# Shaping a minibinder for N-acetylmuramoyl-L-alanine amidase

An arginine sits on a surface loop of N-acetylmuramoyl-L-alanine amidase, between a glycine and a lysine, offering a long side chain to lean against and backbone groups to hydrogen-bond with. This enzyme is our target, and the binder is a 70-residue, three-helix miniprotein.

Target sequence: MRLEPFGLPPSGAQLTPAWHPSPNHGERKGCSRPDLVVLHYTAMECGHAAIRTLCNPETQVSAHYLIHADGAVCQLVEEQRRAWHAGAGSWGGVADVNSRSIGIELDNTGFTPFAAAQMDALEELLSDILGRWDIPAQNVIAHSDLAPGRKIDPGPRFDWQRLAHGGLSIWPSPNCAEIAPDPARFLSDLSTFGYQTDLETEIILDAFRLRFRPAARVRALEIADMKLAAALASTFPHRTSYTALV

Starting binder sequence: MSENKSEEEKEKEFEALAEEYIELSKEYKKKHDDDGFTKEEQKELYKLAREMREKFGNNPKYAAIIHLLK

The arginine is the target's R150, and the starting binder meets its loop with helices 2 and 3 and its tail. All structures here are computed, as is every judgment of whether a change helps, harms or preserves binding; nothing is measured. Each round changes the reference, meaning the best binder so far, and is compared with it.

## Round 1: G57Q and L68K

Q: Would G57Q with L68K be predicted to mature affinity?

A: No, predicted affinity stays flat. The binder's loop residue G57 only grazes the target's F111, while the longer glutamine rests against the target's I152. On binder helix 3, L68 brushes the target's T53 and K151, and the lysine brushes its M44 instead. The added contact brings no net gain, so the starting design remains the reference.

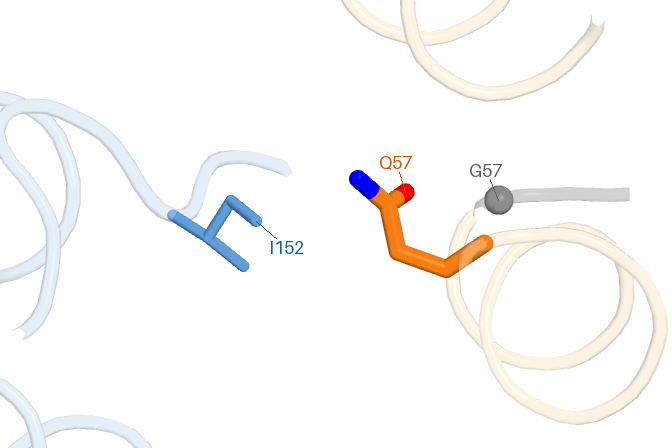
G57Q beside the target's I152, with the old side chain gray, the new one orange and target residues blue. Each close-up shows one of several predicted models, with close polar atoms joined by dashes; the discussion ignores those that don't recur across predictions.

## Round 2: K29N

Q: Is the K29N variant expected to be a poorer binder than the reference?

A: Yes, it is predicted to be poorer. Neither lysine nor asparagine at this position on binder helix 1 touches the target consistently. Elsewhere, the binder's K70 loses its hydrogen bond to the backbone of the target's T59. Asparagine favors helices less than lysine does, so the cost may be indirect. The change is dropped.

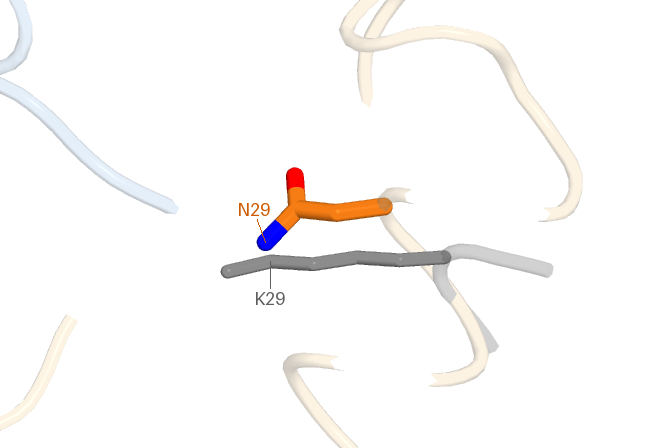
K29N, with no target residue near enough to be drawn.

## Round 3: F37I and L68I

Q: Do F37I and L68I strengthen the binder's modelled hold on the target?

A: No, predicted binding gets weaker. The binder's loop residue F37 lies against the target's A88, which isoleucine hardly reaches. I68 keeps only a faint touch on the target's K151. The binder's K43 also leaves the target's L199, and its K70 loses the bond to T59. A flat ring may cover the small A88 better than a branched chain, but either change could be responsible. Neither is kept.

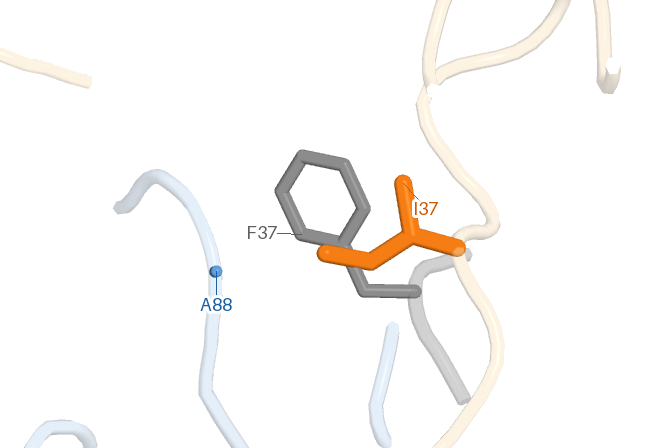
F37I next to the target's A88.

## Round 4: R50V, P60Y and H67Y

Q: Is the variant with R50V, P60Y and H67Y predicted to be a stronger binder?

A: No, it is predicted to be weaker, and it cannot be placed reliably on the target. In the reference, R50 on binder helix 2 has no lasting contact, and P60 on helix 3 rests on the target's F111. The binder's H67 nestles among the target's Y41, A43 and D153, hydrogen-bonding to the Y41 backbone. A tyrosine might crowd that spot, though the changes cannot be separated. The reference stands.

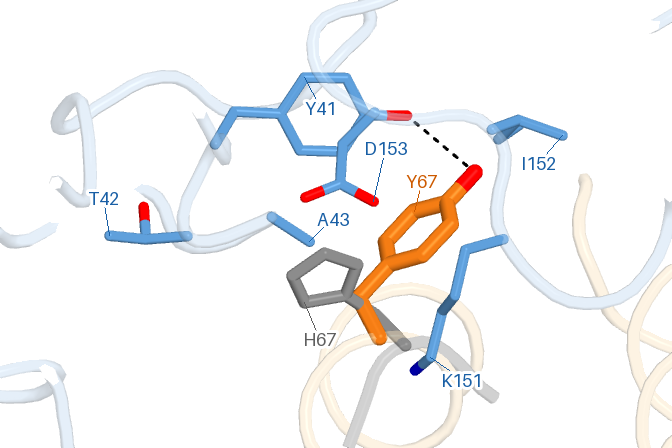
H67Y among the target's Y41, T42, A43, K151, I152 and D153.

## Round 5: N59D

Q: Which direction does predicted affinity move with N59D?

A: Nowhere; it stays put. This binder loop position has no stable target contact with either side chain. The binder's K70 moves near the like-charged K151 of the target, and the K43 and K70 contacts lost in round 3 vanish again. Those losses alone are therefore unlikely to explain a setback. The change is not kept.

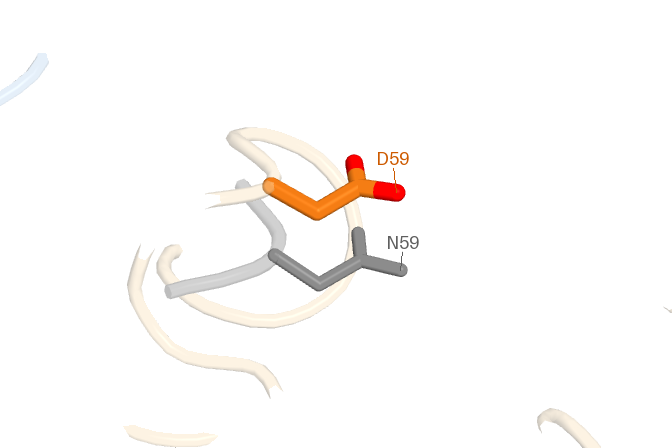
N59D, with no target residue close enough to show.

## Round 6: Q42S, R50K and R53L

Q: How do Q42S, R50K and R53L affect this binder compared with the reference?

A: The variant probably underperforms the reference in predicted binding, and its placement is uncertain. All the changes lie on binder helix 2. In the reference, Q42 hydrogen-bonds to the target's Q196, and R50 holds nothing steadily. R53 hydrogen-bonds to the backbone of the target's G149 and R150 and leans on R150 and I152. Leucine's side chain cannot make those bonds, and serine may be too short to reach Q196. Either loss could matter, and the set is dropped.

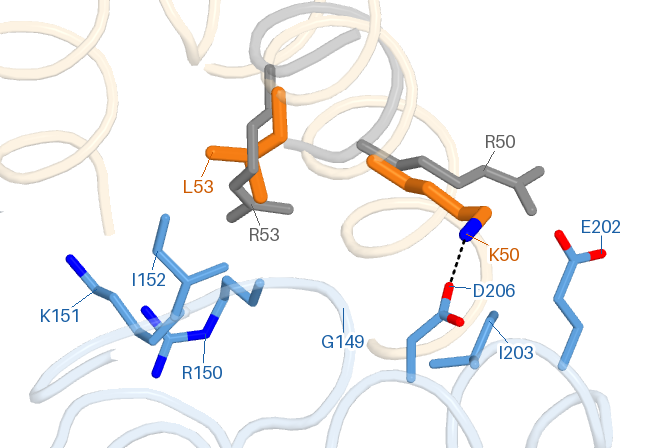
R53L and R50K near the target's G149, R150, K151, I152, E202, I203 and D206.

## Round 7: G57L

Q: Would G57L be considered an affinity-maturing change in the model?

A: No, it erodes predicted affinity. The binder's G57 only skims the target's F111, and with leucine no dependable complex emerges. Glutamine was tolerated here in round 1, alongside L68K, so the loop does not strictly need glycine. A branched, greasy side chain may suit it less than a flexible polar one. G57 stays.

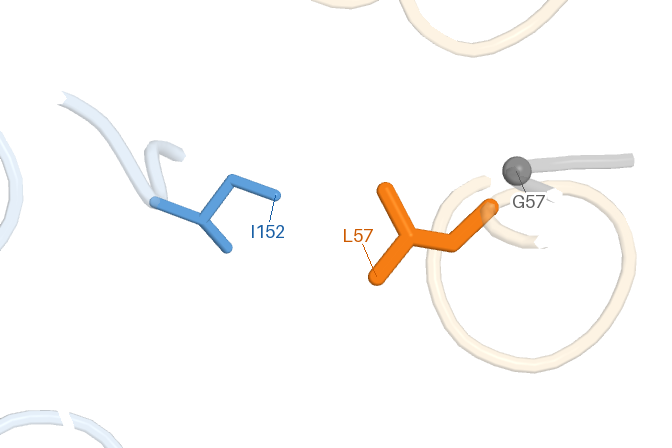
G57L beside the target's I152.

## Round 8: I66K

Q: Is the I66K variant computed to be a poorer binder than the reference?

A: Yes, far poorer by prediction, and the model finds no trustworthy way to dock it. I66 on binder helix 3 makes just a glancing contact with the target's K151, too little to explain the size of the drop. The isoleucine may support the binder's own core, or a new positive charge may be unwelcome near K151. The change is discarded.

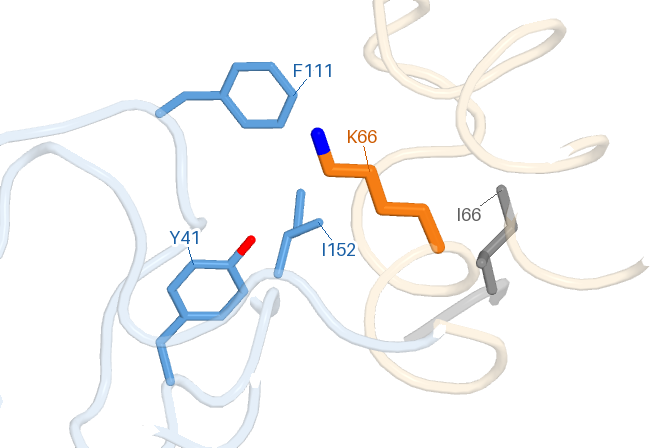
I66K, with the variant laid onto the earlier design's pose, near the target's Y41, F111 and I152.

## Round 9: Y21M and A63S

Q: Are Y21M and A63S expected to tighten the binder's grip?

A: No, modelled binding weakens. Y21 on binder helix 1 lightly touches the target's R150, and methionine loses that touch. On binder helix 3, serine sits against the target's F111 just as A63 does, though a hydroxyl may suit an aromatic neighbor less well. The binder's K43 and K70 again let go of the target's L199 and T59. The cause remains open, and neither change is kept.

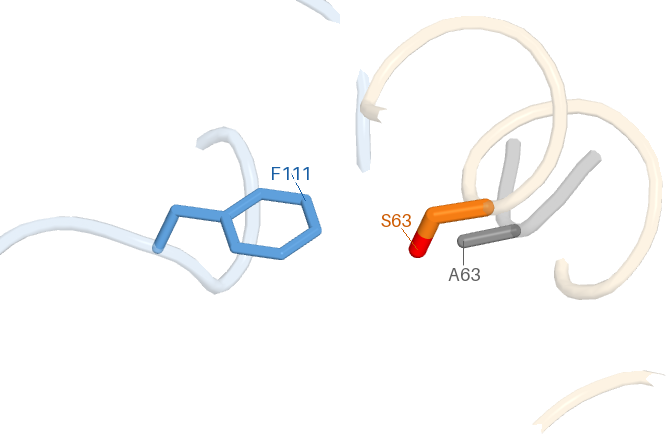
A63S against the target's F111.

## Round 10: H32F, Q42R and K70R

Q: Is the variant with H32F, Q42R and K70R a stronger binder by prediction?

A: Yes, it is predicted to be much stronger. Binder loop position 32 has no regular target contact before or after. On helix 2, R42 keeps glutamine's hydrogen bond to the target's Q196 and also stretches across its A88 and G89. At the binder's tail, R70 stays on the target's V61, but trades lysine's bonds to T59, Q60 and R150 for a backbone-to-backbone bond with A88.

Nearby, the binder's Y46 shifts from the target's G149 and I203 onto A147 and R150, and the binder's K43 gains contact with the target's D198. Helix 2 seems to settle more fully onto the surface, though no single change can be credited. All three enter the new reference.

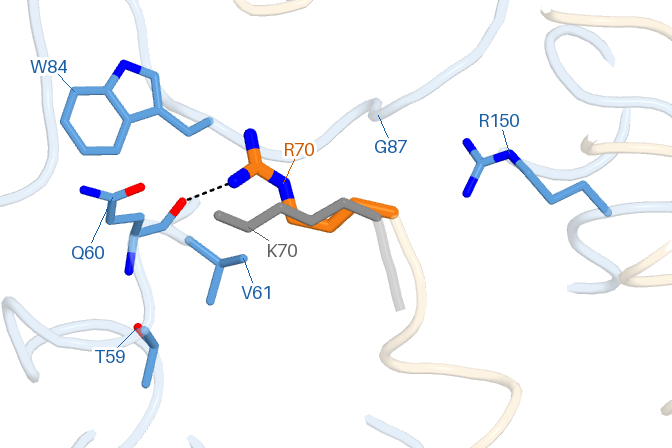
K70R among the target's T59, Q60, V61, W84, G87 and R150.

## Round 11: R50F

Q: Which way does computed affinity move with R50F?

A: Upward. In the current reference, R50 on binder helix 2 lies on the target's G149 and I203 and forms a salt bridge with its D206. Phenylalanine gives up that bridge, but covers G149, E202, I203 and D206 and adds a backbone-to-backbone hydrogen bond with G149. The binder's E54 also gains a salt bridge with the target's R219. A broad ring appears to suit this patch better than a flexible charged chain, despite the acids at its edge. R50F joins the reference.

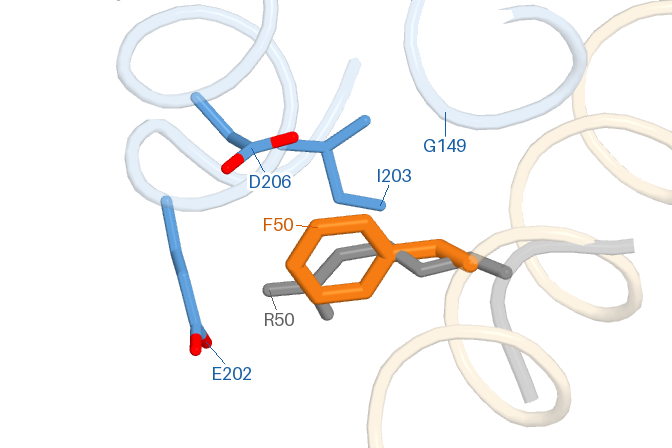
R50F over the target's G149, E202, I203 and D206.

## Round 12: Y46F and R70V

Q: How does the variant with Y46F and R70V compare with the reference?

A: It probably matches the reference in predicted binding. Y46 on binder helix 2 fits among the target's G89, A147, P148, R150 and L199 and hydrogen-bonds to the L146 backbone. Phenylalanine loses the bond, keeps those neighbors and adds A88.

In this reference, the binder's R70 touches the target's V61 and bonds to its Q60 and R150. Valine keeps only the bond to R150, made through its own backbone, and leans on that residue. The binder's K43 and H67 also lose hydrogen bonds to the target's D198 and K151. Ring packing and the tail's backbone may matter more than these polar extras. The reference is unchanged.

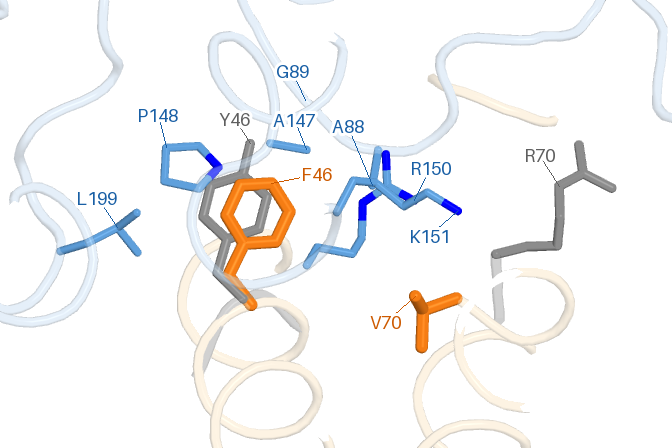
Y46F and R70V with the target's A88, G89, A147, P148, R150, K151 and L199.

## Round 13: R53A and P60R

Q: Would R53A with P60R count as maturing the predicted affinity?

A: No, predicted affinity erodes sharply, and the binder's position becomes unreliable. In the reference, the binder's R53 hydrogen-bonds to the backbone of the target's R150 and rests on I152, both likely beyond alanine's reach. The binder's P60 sits on the target's F111, and arginine replaces its compact ring with a long charged chain. Each position has now figured in two setbacks, but never alone. Both changes are dropped.

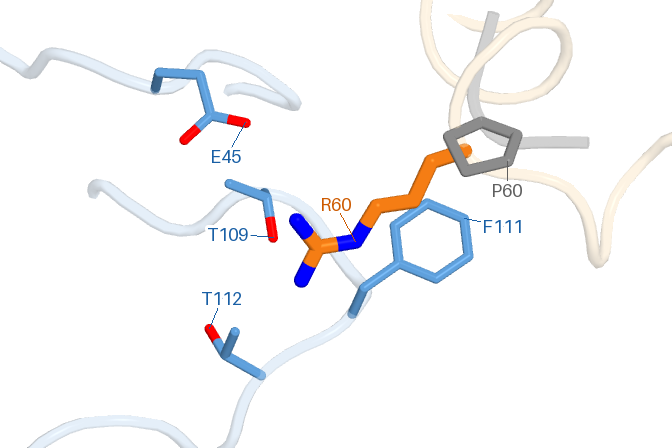
P60R near the target's E45, T109, F111 and T112.

## Round 14: A64K and H67N

Q: Is the variant with A64K and H67N predicted to bind more poorly than the reference?

A: No, it is predicted to bind better. On binder helix 3, A64 scarcely meets the target's A43, whereas lysine lays its chain against the target's F111, which the binder's P60 now leaves. N67 gives up histidine's packing with the target's Y41, A43 and D153. It hydrogen-bonds to Y41 itself rather than its backbone, touches I152 and keeps the backbone bond to K151.

The binder's R53 regains its bond to the target's G149 as F50 loses its own. A compact polar residue may fit position 67 better, and lysine's carbon chain may cover F111 well, but their shares are unknown. Both are carried forward.

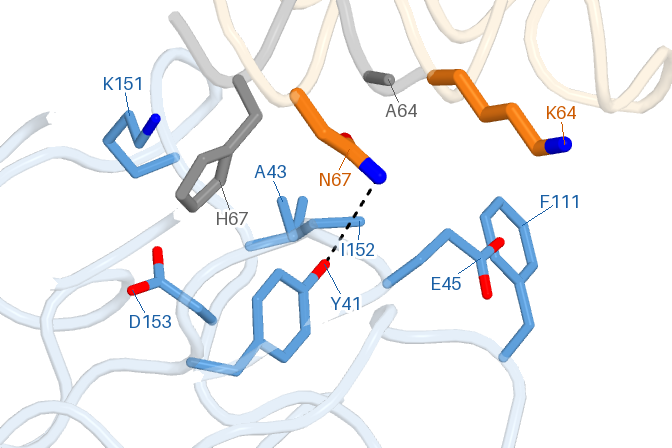
H67N and A64K with the target's Y41, A43, E45, F111, K151, I152 and D153.

## Round 15: N59D

Q: Does N59D strengthen the predicted hold of this newer reference?

A: No, predicted binding stays roughly where it was. Binder position 59 again makes no lasting contact. The binder's D33 gains a backbone hydrogen bond to the target's K29, while its N67 slips off the target's I152. As in round 5, the added charge seems to have no partner, and it is not kept.

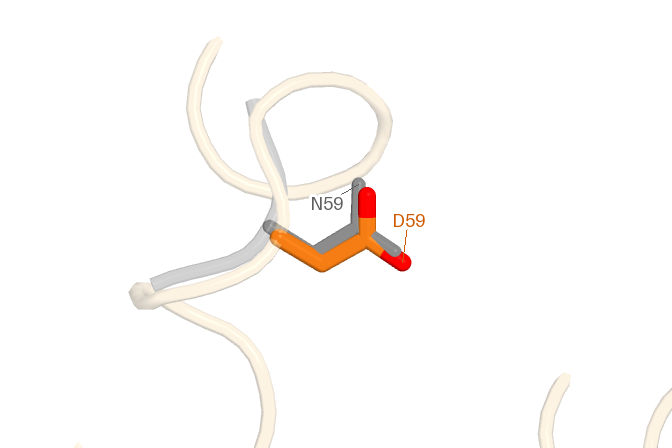
N59D, with no target residue within drawing range.

## Round 16: F50Y

Q: Is the F50Y variant expected to be a stronger binder?

A: No, it is predicted to bind about as well. Tyrosine covers the same target residues as phenylalanine, G149, E202, I203 and D206, and adds a hydrogen bond to D206. Meanwhile, the binder's E54 approaches the like-charged D206, and its N67 leaves the target's I152. The ring seems to do the work, with the new bond perhaps offset by these shifts or by the water it displaces. F50 stays.

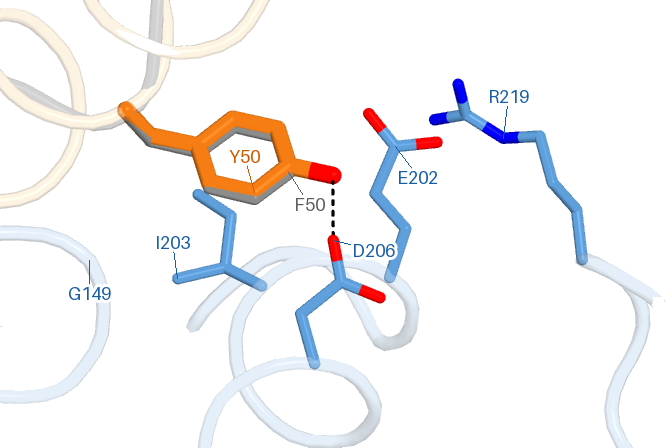
F50Y with the target's G149, E202, I203, D206 and R219.

## Round 17: E7P, N58P and N59D

Q: Which direction does modelled affinity move with E7P, N58P and N59D?

A: It stays put. Position 7 lies on binder helix 1, and positions 58 and 59 in the loop before helix 3. None engages the target steadily, before or after. Proline restricts the backbone, but these sites appear to accept it without benefit. The reference remains.

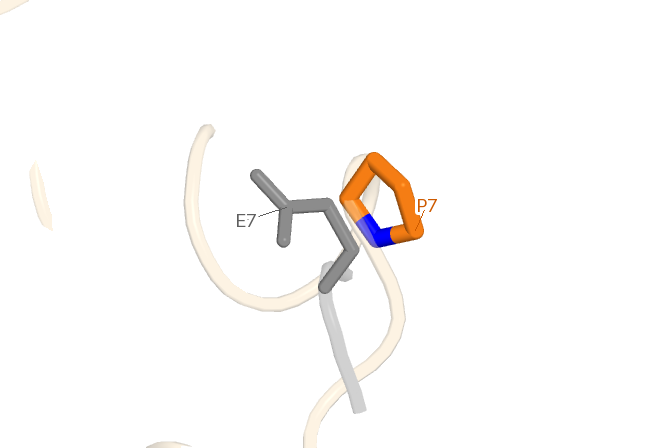
E7P, with no target residue near enough to appear.

## What this target wants from a binder

The best design comes from round 14 and carries H32F, Q42R, R50F, A64K, H67N and K70R. It is predicted to bind far better than the start, with a confidently modelled interface.

Final binder sequence: MSENKSEEEKEKEFEALAEEYIELSKEYKKKFDDDGFTKEERKELYKLAFEMREKFGNNPKYAKIINLLR

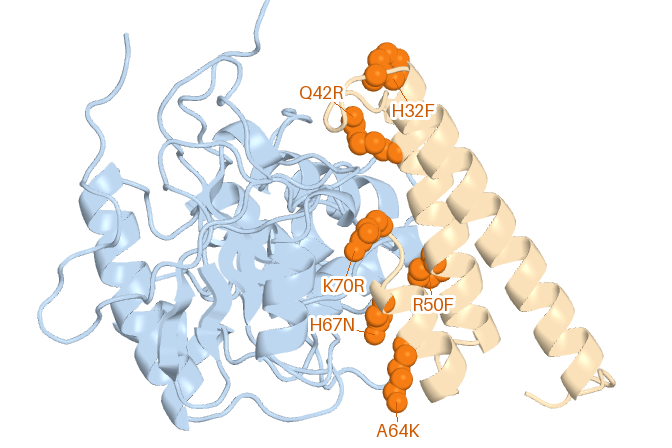
The final complex, with the target pale blue, the binder pale orange and the side chains that differ from the start as orange spheres.

The predictions favor a binder that surrounds the target's R150 loop, chiefly with helix 2. They favor an aromatic ring at binder position 46, against the target's A147, P148 and R150, and another at 50, over its G149 and I203. A hydroxyl seems optional on either, and position 50 has the clearest evidence because it was changed alone. The binder's R53 supplies hydrogen bonds to that loop's backbone, and its R42 spans the target's A88, G89 and Q196.

On helix 3, the favored design sets A63 and K64 against the target's F111 and a small polar N67 by its Y41. The tail bonds to the target's R150 and K151 through its own backbone, so the side chain at 70 appears flexible in choice. Around the rim, the binder's D33, D34 and D35 meet the target's K29 and R82, its K39, K43 and K47 meet D198 and E200, and its E54 meets R219.

The predictions disfavor the binder changes K29N, G57L and especially I66K, even though those positions have little or no target contact. More tentatively, since the evidence comes from combined changes, they argue against shortening R53, removing the ring of F37, pairing Y21M with A63S, or placing bulky side chains at 60 and 67.